Nanobody replacements against a HEPN domain protein

The target is a HEPN domain-containing protein from Thermoprotei: MIREEALDWLEGALVDLNEAKEAFKRGSYHLAVFLSHQAVEKALKAYIIGFKRVRPPRSHDLLELLHVAGLELEVSDVELLTELSPYYVIARYPNAGLRKPWREIAEGTARRFLSIAEKVVHLVKQMFNHSS

The starting nanobody, numbered sequentially along its chain, is: QVQLQESGGGLVQAGESLRLSCAASGGTSSITVMGWFRQAPGKEREFVASILVKSGRSYAMDFVKGRFTISRDNSKNTLYLQMNSLKPEDTAVYYCAAAVGRYYPLRPDGYDYWGQGTQVTVSS

Predicted complex (target, then binder):
């Protein structure tokens, strides 16, 4: 039986994914990428709890979470997740004394990150649907 | 076909270091993941560490984390495993492996090509 905690993480992932899509539509690409990261993190934690039956690492590193989850993906998708992995924080200081303390994110880059987030979240969701 | 050849194994004392090498040849441009596995006598082959060819991002199992470092020299098509603070429990045949396309690094069946292995023996 799938644990309620795992389903709570999955629900959070779906909420974050939907909010990432809305941020992308508004042109808020840094927010869309942050929420894409959060959606993937929550989906992987949901899978670890629900299917591996262990406590997920306290980690924002998507590659570490993917290894613990044991999900098989195309290597090109995994490489994109490694590029997404540093975006677990929202840049809040446009003038914090660094030349570019935040990364300016192009629409195409945000679209690629949103697309991989959608793919991973839906893969995990399908795994829960199959097991029910 | 990709061919993998390990070297650098041997007999060492506990606490010492070894560096394993794995030379890749053949159609190496198709390789997307490389990794190290080990097999102790009477045990199943187990994952040690992997590295993504494009990004260079790596992952190592907790039982070797902080002691073993995986790396790759793209110009020489050579995979390395730096093994520090060796313990008798690290005694095994170490295998180099490579994969094209799919990423499931923890399982041997996720890898398409294998070397013959190199023996590492750690005495107390």
């Amino acid at each position: 039986m799938i644990r309620e905690e795992a389903l709570d993480w999955l629900e959070g992932a779906l909420v974050d994914l939907n909010e990432a899509k809305e941020a992308f539509k508004r042109g808020s690409y840094h927010l869309a990428v942050f929420l894409s990261h959060q959606a993937v993190e929550k989906a992987l934690k949901a899978y670890i709890i629900g299917f591996k039956r262990v406590r997920p690492p306290r980690s924002h590193d998507l590659l570490e979470l993917l290894h613990v989850a044991g999900l098989e993906l195309e290597v090109s998708d995994v490489e994109l997740l490694t590029e997404l992995s540093p975006y677990y924080v929202i840049a809040r200081y446009p003038n914090a004394g660094l030349r570019k303390p935040w990364r300016e994110i192009a629409e195409g880059t945000a679209r690629r990150f949103l697309s991989i987030a959608e793919k991973v979240v839906h893969l995990v969701k399908q795994m829960f649907n199959h097991s029910s | 076909q990709v061919q993998l050849q390990e070297s650098g194994g041997g007999l060492v004392q506990a606490g010492e270091s070894l560096r394993l090498s794995c030379a890749a040849s053949g159609g190496t441009s198709s390789i997307t993941v490389m990794g190290w596995f080990r097999q102790a006598p009477g045990k199943e082959r187990e994952f040690v560490a992997s590295i993504l060819v494009k990004s260079g991002r790596s992952y190592a199992m907790d039982f070797v984390k902080g002691r073993f470092t995986i790396s790759r020299d793209n110009s020489k098509n050579t995979l390395y495993l730096q093994m520090n603070s060796l313990k008798p429990e690290d005694t095994a045949v170490y295998y180099c492996a490579a994969a094209v396309g799919r990423y499931y690094p923890l399982r041997p069946d996720g890898y398409d090509y294998w070397g013959q292995g190199t023996q590492v023996t750690v005495s107390s």

All structures and outcomes here are computed rather than measured, so read every effect on binding as a prediction.

1. With T32N+Y104S, predicted affinity goes up. In the binder's CDR1, Asn32 rests against target Val75 as threonine did. In CDR3, Ser104 keeps the tyrosine's contact with target Glu72 but gives up Gly70. The large ring seems dispensable, though neither replacement can be credited alone. This mutant becomes the baseline.

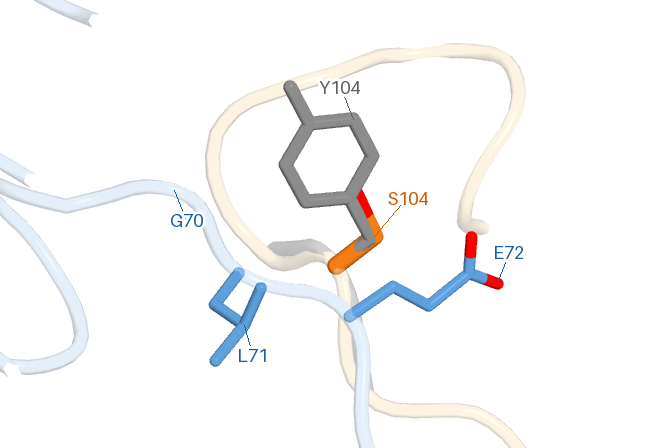
Y104S beside target Gly70, Leu71 and Glu72, with the old side chain gray, the new one orange and target residues blue. The close-ups each come from a single predicted structure, whose polar contacts are dashed; some don't hold up in repeat predictions, and the text doesn't count them.

2. N32D+Y59A is likely a setback. Asp32 still meets target Val75, while CDR2's Ala59 keeps target His67 but loses Glu64. Binder Val33 and Pro105 also lose their packing, and Lys54 its backbone hydrogen bond to target Glu79. Removing the ring, adding negative charge near an acidic surface, or both could be responsible.

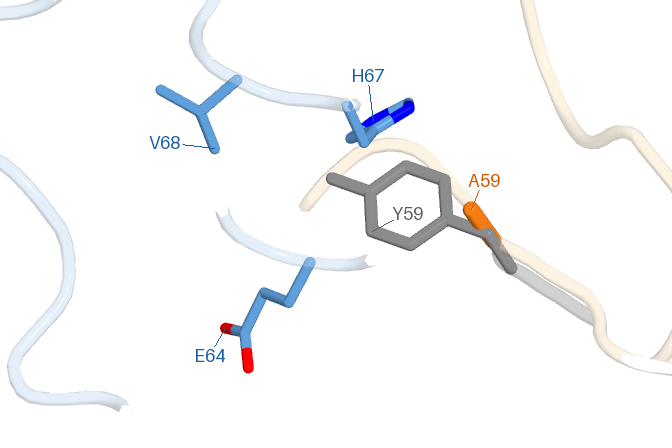
Y59A with target Glu64, His67 and Val68.

3. The R102E+Y103Q+L106I mutant is predicted to bind far worse, and the model cannot place it reliably. In the baseline's CDR3, Arg102 forms salt bridges with target Glu72 and Glu74, and Leu106 touches target His67. Binder Tyr103 lies against target Leu66, Val75 and Val78, hydrogen-bonds to His67 and pairs backbones with Leu73. Charge repulsion and lost aromatic packing are both plausible causes.

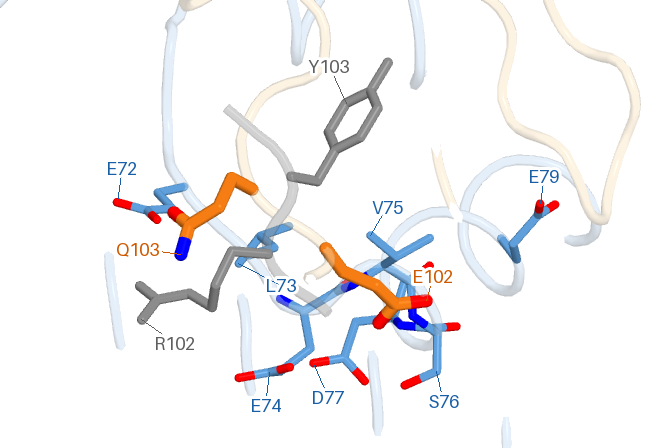
Y103Q and R102E, overlaid on the earlier pose, near target Glu72, Leu73, Glu74 and Val75.

4. A99S is predicted to leave affinity about where it is. Neither side chain at this CDR3 position makes lasting contact with the target. The backbone hydrogen bond from binder Gly101 to target Val75 drops out without evident cost. The baseline keeps Ala99.

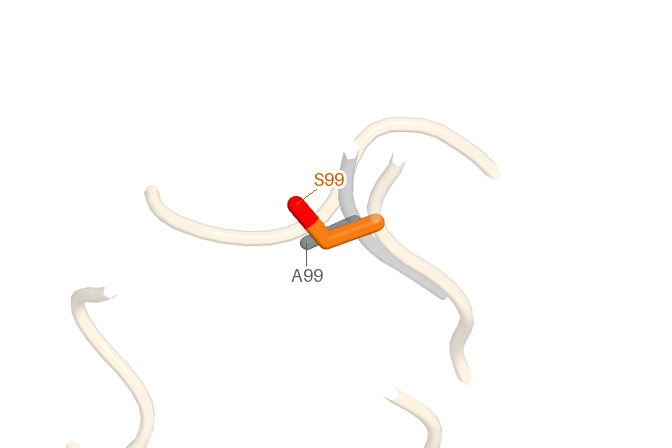
A99S, with no target residue near enough to draw.

5. The binder with Y103L+P105T is expected to bind far less tightly than the baseline. Tyr103 had its broad set of contacts and Pro105 leaned on target His67, but the mutant has no dependable pose. Leucine is hydrophobic yet lacks tyrosine's reach and hydroxyl, while losing proline may loosen the loop. Either could contribute.

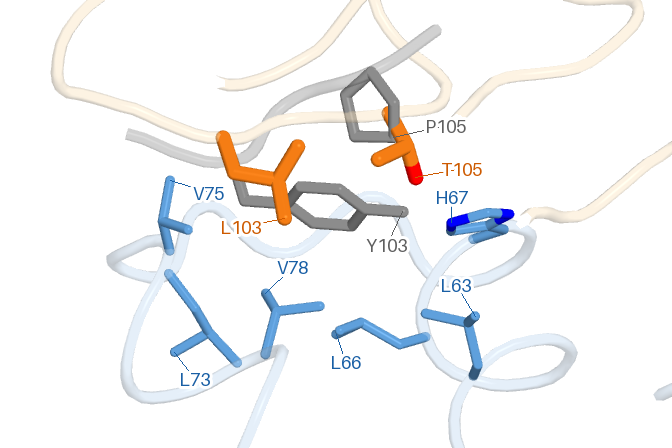
Y103L and P105T with target Leu63, Leu66, His67, Leu73, Val75 and Val78.

6. For P105A, predicted affinity stays flat. Alanine touches target His67 as proline did, so the proline ring appears unnecessary. That casts suspicion on Y103L in the previous mutant, although threonine need not behave like alanine. Pro105 stays in the baseline.

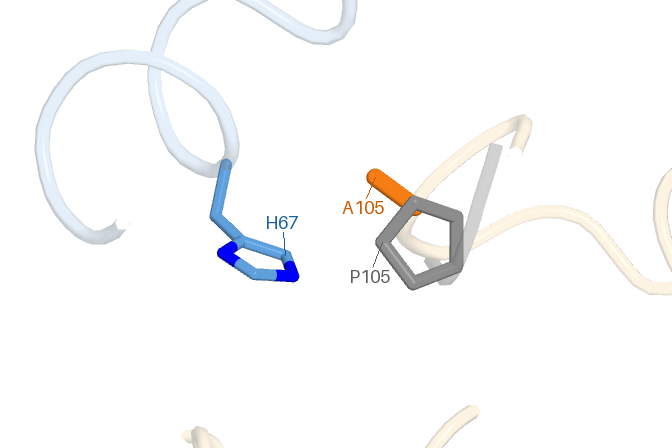
P105A next to target His67.

7. Y103N is likely a major setback. This replacement alone leaves the binder without a credible docking position. Asparagine can form hydrogen bonds, but it is presumably too short and polar to cover target Leu66, Val75 and Val78 while also reaching His67, as tyrosine does.

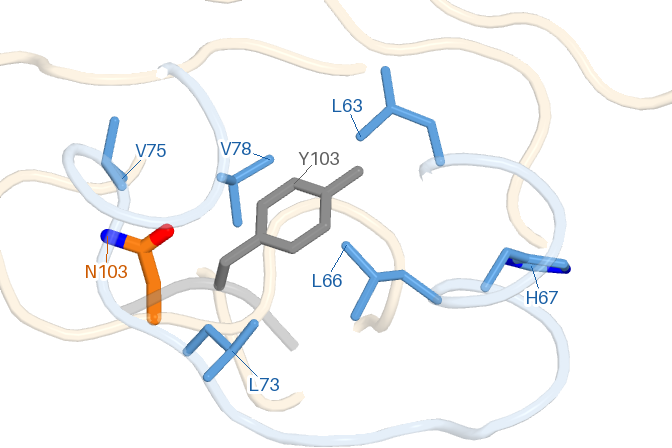
Y103N among target Leu63, Leu66, His67, Leu73, Val75 and Val78.

8. The G101V mutant is predicted to bind better. In CDR3, Val101 preserves glycine's backbone hydrogen bond with target Val75 and adds packing against Glu74, although binder Pro105 loses touch with target His67. The extra contact may help, as may the narrower range of backbone shapes that valine allows. This is the new baseline.

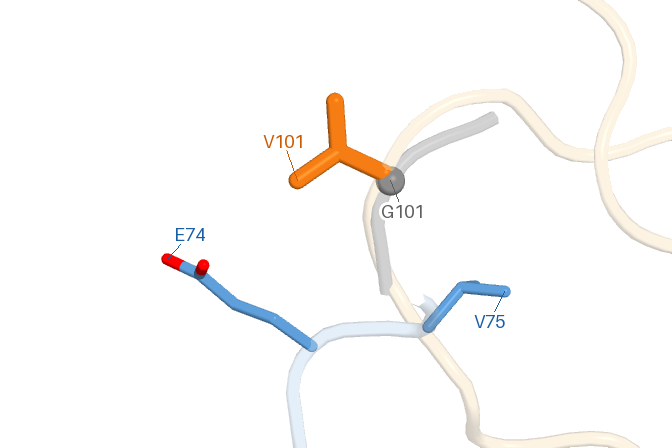
G101V alongside target Glu74 and Val75.

9. V53K leaves predicted affinity essentially as is. Valine and lysine at this CDR2 position both merely graze target Glu79, and no salt bridge appears. A positive charge apparently gains little just by being near an acidic residue. The replacement is not kept.

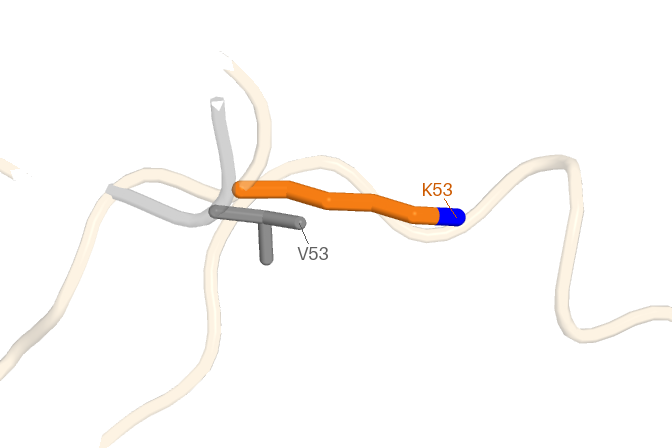
V53K, with no target residue within drawing distance.

10. With S104L, the binder is expected to hold the target about as tightly as the baseline does. Both side chains sit against target Glu72, whose charged end offers little to a larger hydrophobic group, which may be why nothing is gained. Ser104 remains.

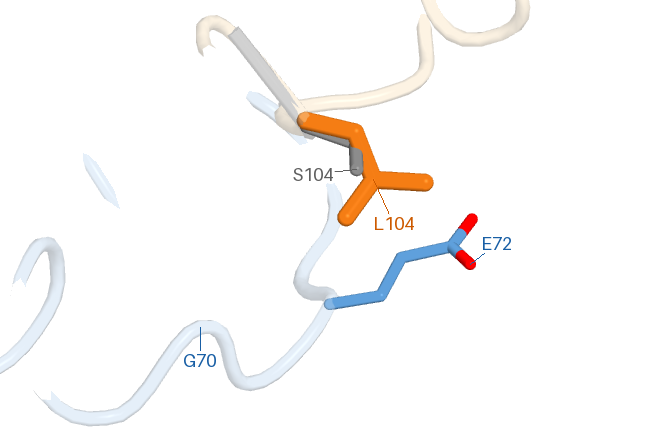
S104L near target Gly70 and Glu72.

11. With L52N, predicted affinity drops sharply. CDR2's Leu52 nestles against target Leu63, Val78 and Glu79, whereas asparagine offers only a hydrogen bond to Glu79. The binder shifts: its Arg57 gains salt bridges to target Glu79 and Glu83, and its Tyr59 a hydrogen bond to Asp61. Meanwhile, binder Lys54 and Ser55 lose their backbone hydrogen bonds to Glu79, and Lys54 its packing there. The new polar contacts seemingly cannot replace the original fit.

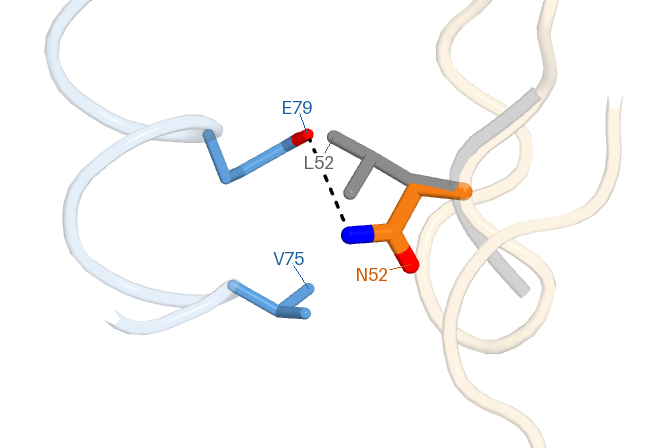
L52N with target Val75 and Glu79, the old binder overlaid on the new pose.

12. S55N+Y103S is likely a severe setback. In the baseline, CDR2's Ser55 hydrogen-bonds to target Glu79 through both backbone and side chain, and Tyr103 covers the hydrophobic patch, including target Leu63. No trustworthy pose emerges for the mutant. Given Y103N, losing the ring could suffice, so the effect of Asn55 is unknown.

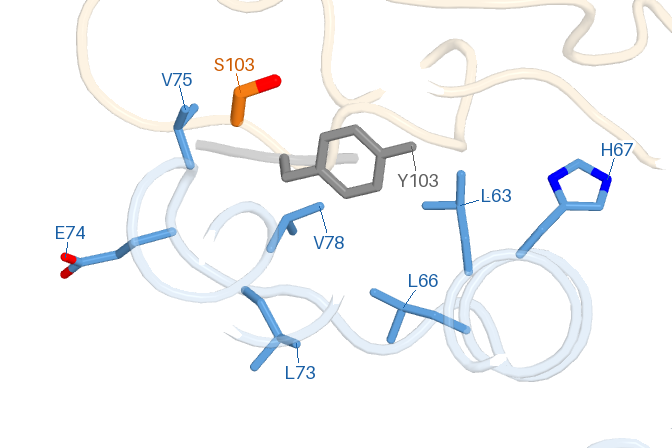
Y103S facing target Leu63, Leu66, His67, Val75 and Val78.

13. The R102S+Y103F mutant is predicted to bind much more weakly, and its placement is uncertain. Phenylalanine retains the ring but lacks the hydroxyl for hydrogen bonding to target His67, and serine cannot reproduce Arg102's salt bridge to target Glu72. Since both change together, this does not establish that the hydroxyl is essential.

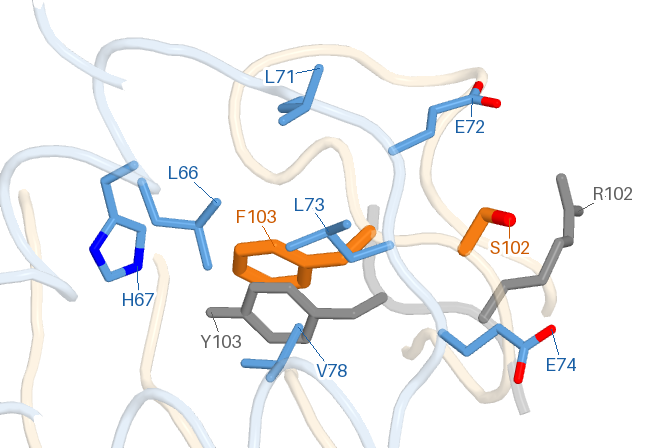
Y103F and R102S near target Leu66, His67, Glu72 and Glu74.

14. L52M is predicted to weaken affinity greatly. Methionine touches the same target residues as leucine, namely Leu63, Val78 and Glu79, so the contacts do not explain the loss. Perhaps the site prefers leucine's compact, branched shape to a longer, flexible chain.

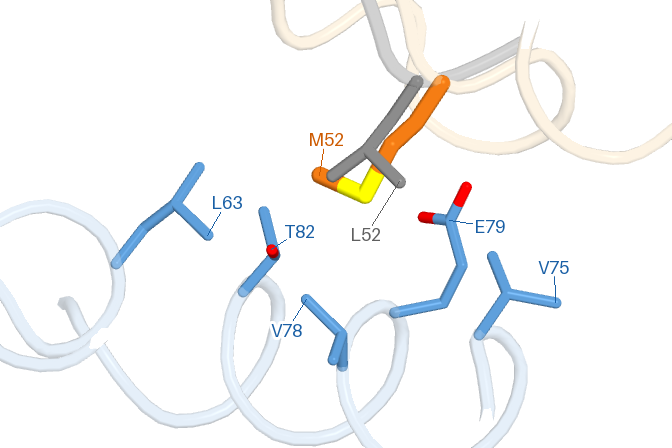
L52M with target Leu63, Val75, Val78, Glu79 and Thr82.

15. The binder with A99S+L106N+P108A is expected to bind more tightly than the baseline. Where Leu106 only brushed target His67, Asn106 hydrogen-bonds to both its backbone and its side chain. Ser99 and Ala108, like their predecessors, make no steady contact. Elsewhere, binder Phe47 in the framework meets target His67, Tyr59 gains packing on target Glu64 and Ser104 hydrogen-bonds to target Glu72, while Val101 loses Glu74. Asn106 is a tempting explanation, especially as A99S alone was neutral, but it is not tested separately. All three replacements enter the baseline.

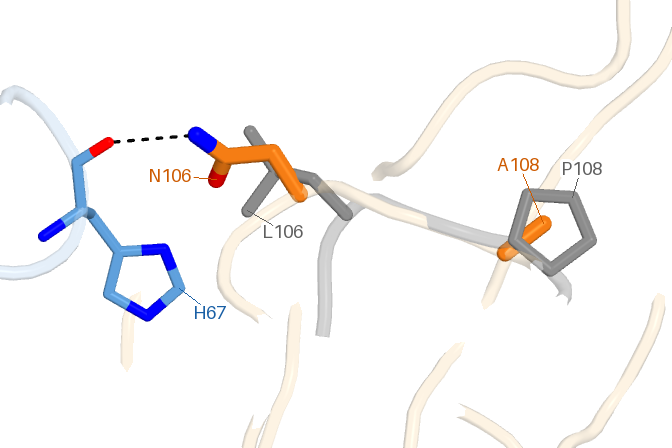
L106N and P108A with target His67.

16. For N32F+Y103R+N106Q, predicted affinity falls steeply, and no reliable pose is found. Arginine brings charge to the position that covered the hydrophobic patch, a plausible cause. Phenylalanine might also crowd target Val75, and the longer glutamine might miss Asn106's hydrogen bonds to target His67. The baseline stands.

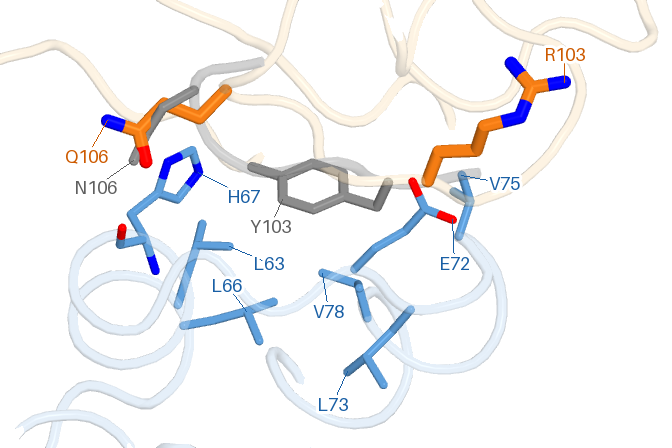
Y103R and N106Q, overlaid on the earlier pose, near target Leu63, Leu66, His67, Val75 and Val78.

The best design overall is mutant 15, which carries T32N+A99S+G101V+Y104S+L106N+P108A. It has a confidently modelled interface and is predicted to bind far better than the start.

Its sequence is: QVQLQESGGGLVQAGESLRLSCAASGGTSSINVMGWFRQAPGKEREFVASILVKSGRSYAMDFVKGRFTISRDNSKNTLYLQMNSLKPEDTAVYYCAASVVRYSPNRADGYDYWGQGTQVTVSS

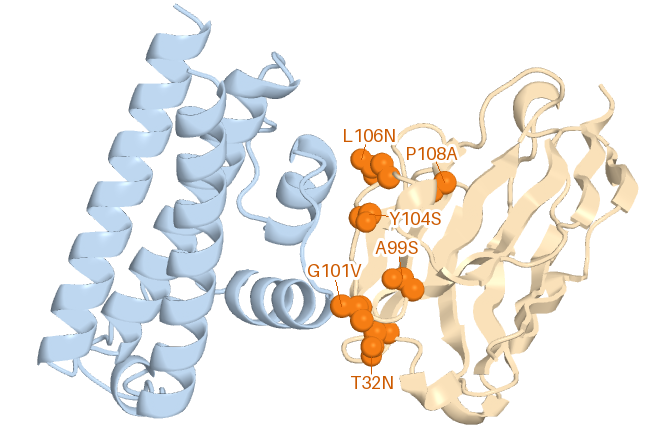
The final complex, with the target pale blue, the binder pale orange and side chains that differ from the start as orange spheres.

So what does this target want? The predictions favor a binder that covers the hydrophobic patch of target Leu63, Leu66, Val75 and Val78 and supplies polar partners around it. Binder Tyr103 and Leu52 carry that core. Every mutant lacking Tyr103 fares far worse, though only asparagine is tested alone, and neither asparagine nor methionine can stand in for Leu52.

Around the core, the favored binder has Asn106 hydrogen-bonding to target His67, Lys54 and Ser55 holding target Glu79, Arg57 paired with target Asp61, and Tyr59 spanning target Glu64 and His67. Valine is preferred to glycine at binder position 101, with the backbone bond to target Val75 intact. Binder positions 53, 99, 104 and 105 each tolerate the single replacement tried.

The predictions argue against replacing Tyr103 or Leu52, even when new salt bridges appear elsewhere. More tentatively, because those changes come in combinations, they also discourage trimming Tyr59 or putting acidic side chains at binder positions 32 and 102, close to this glutamate-rich surface.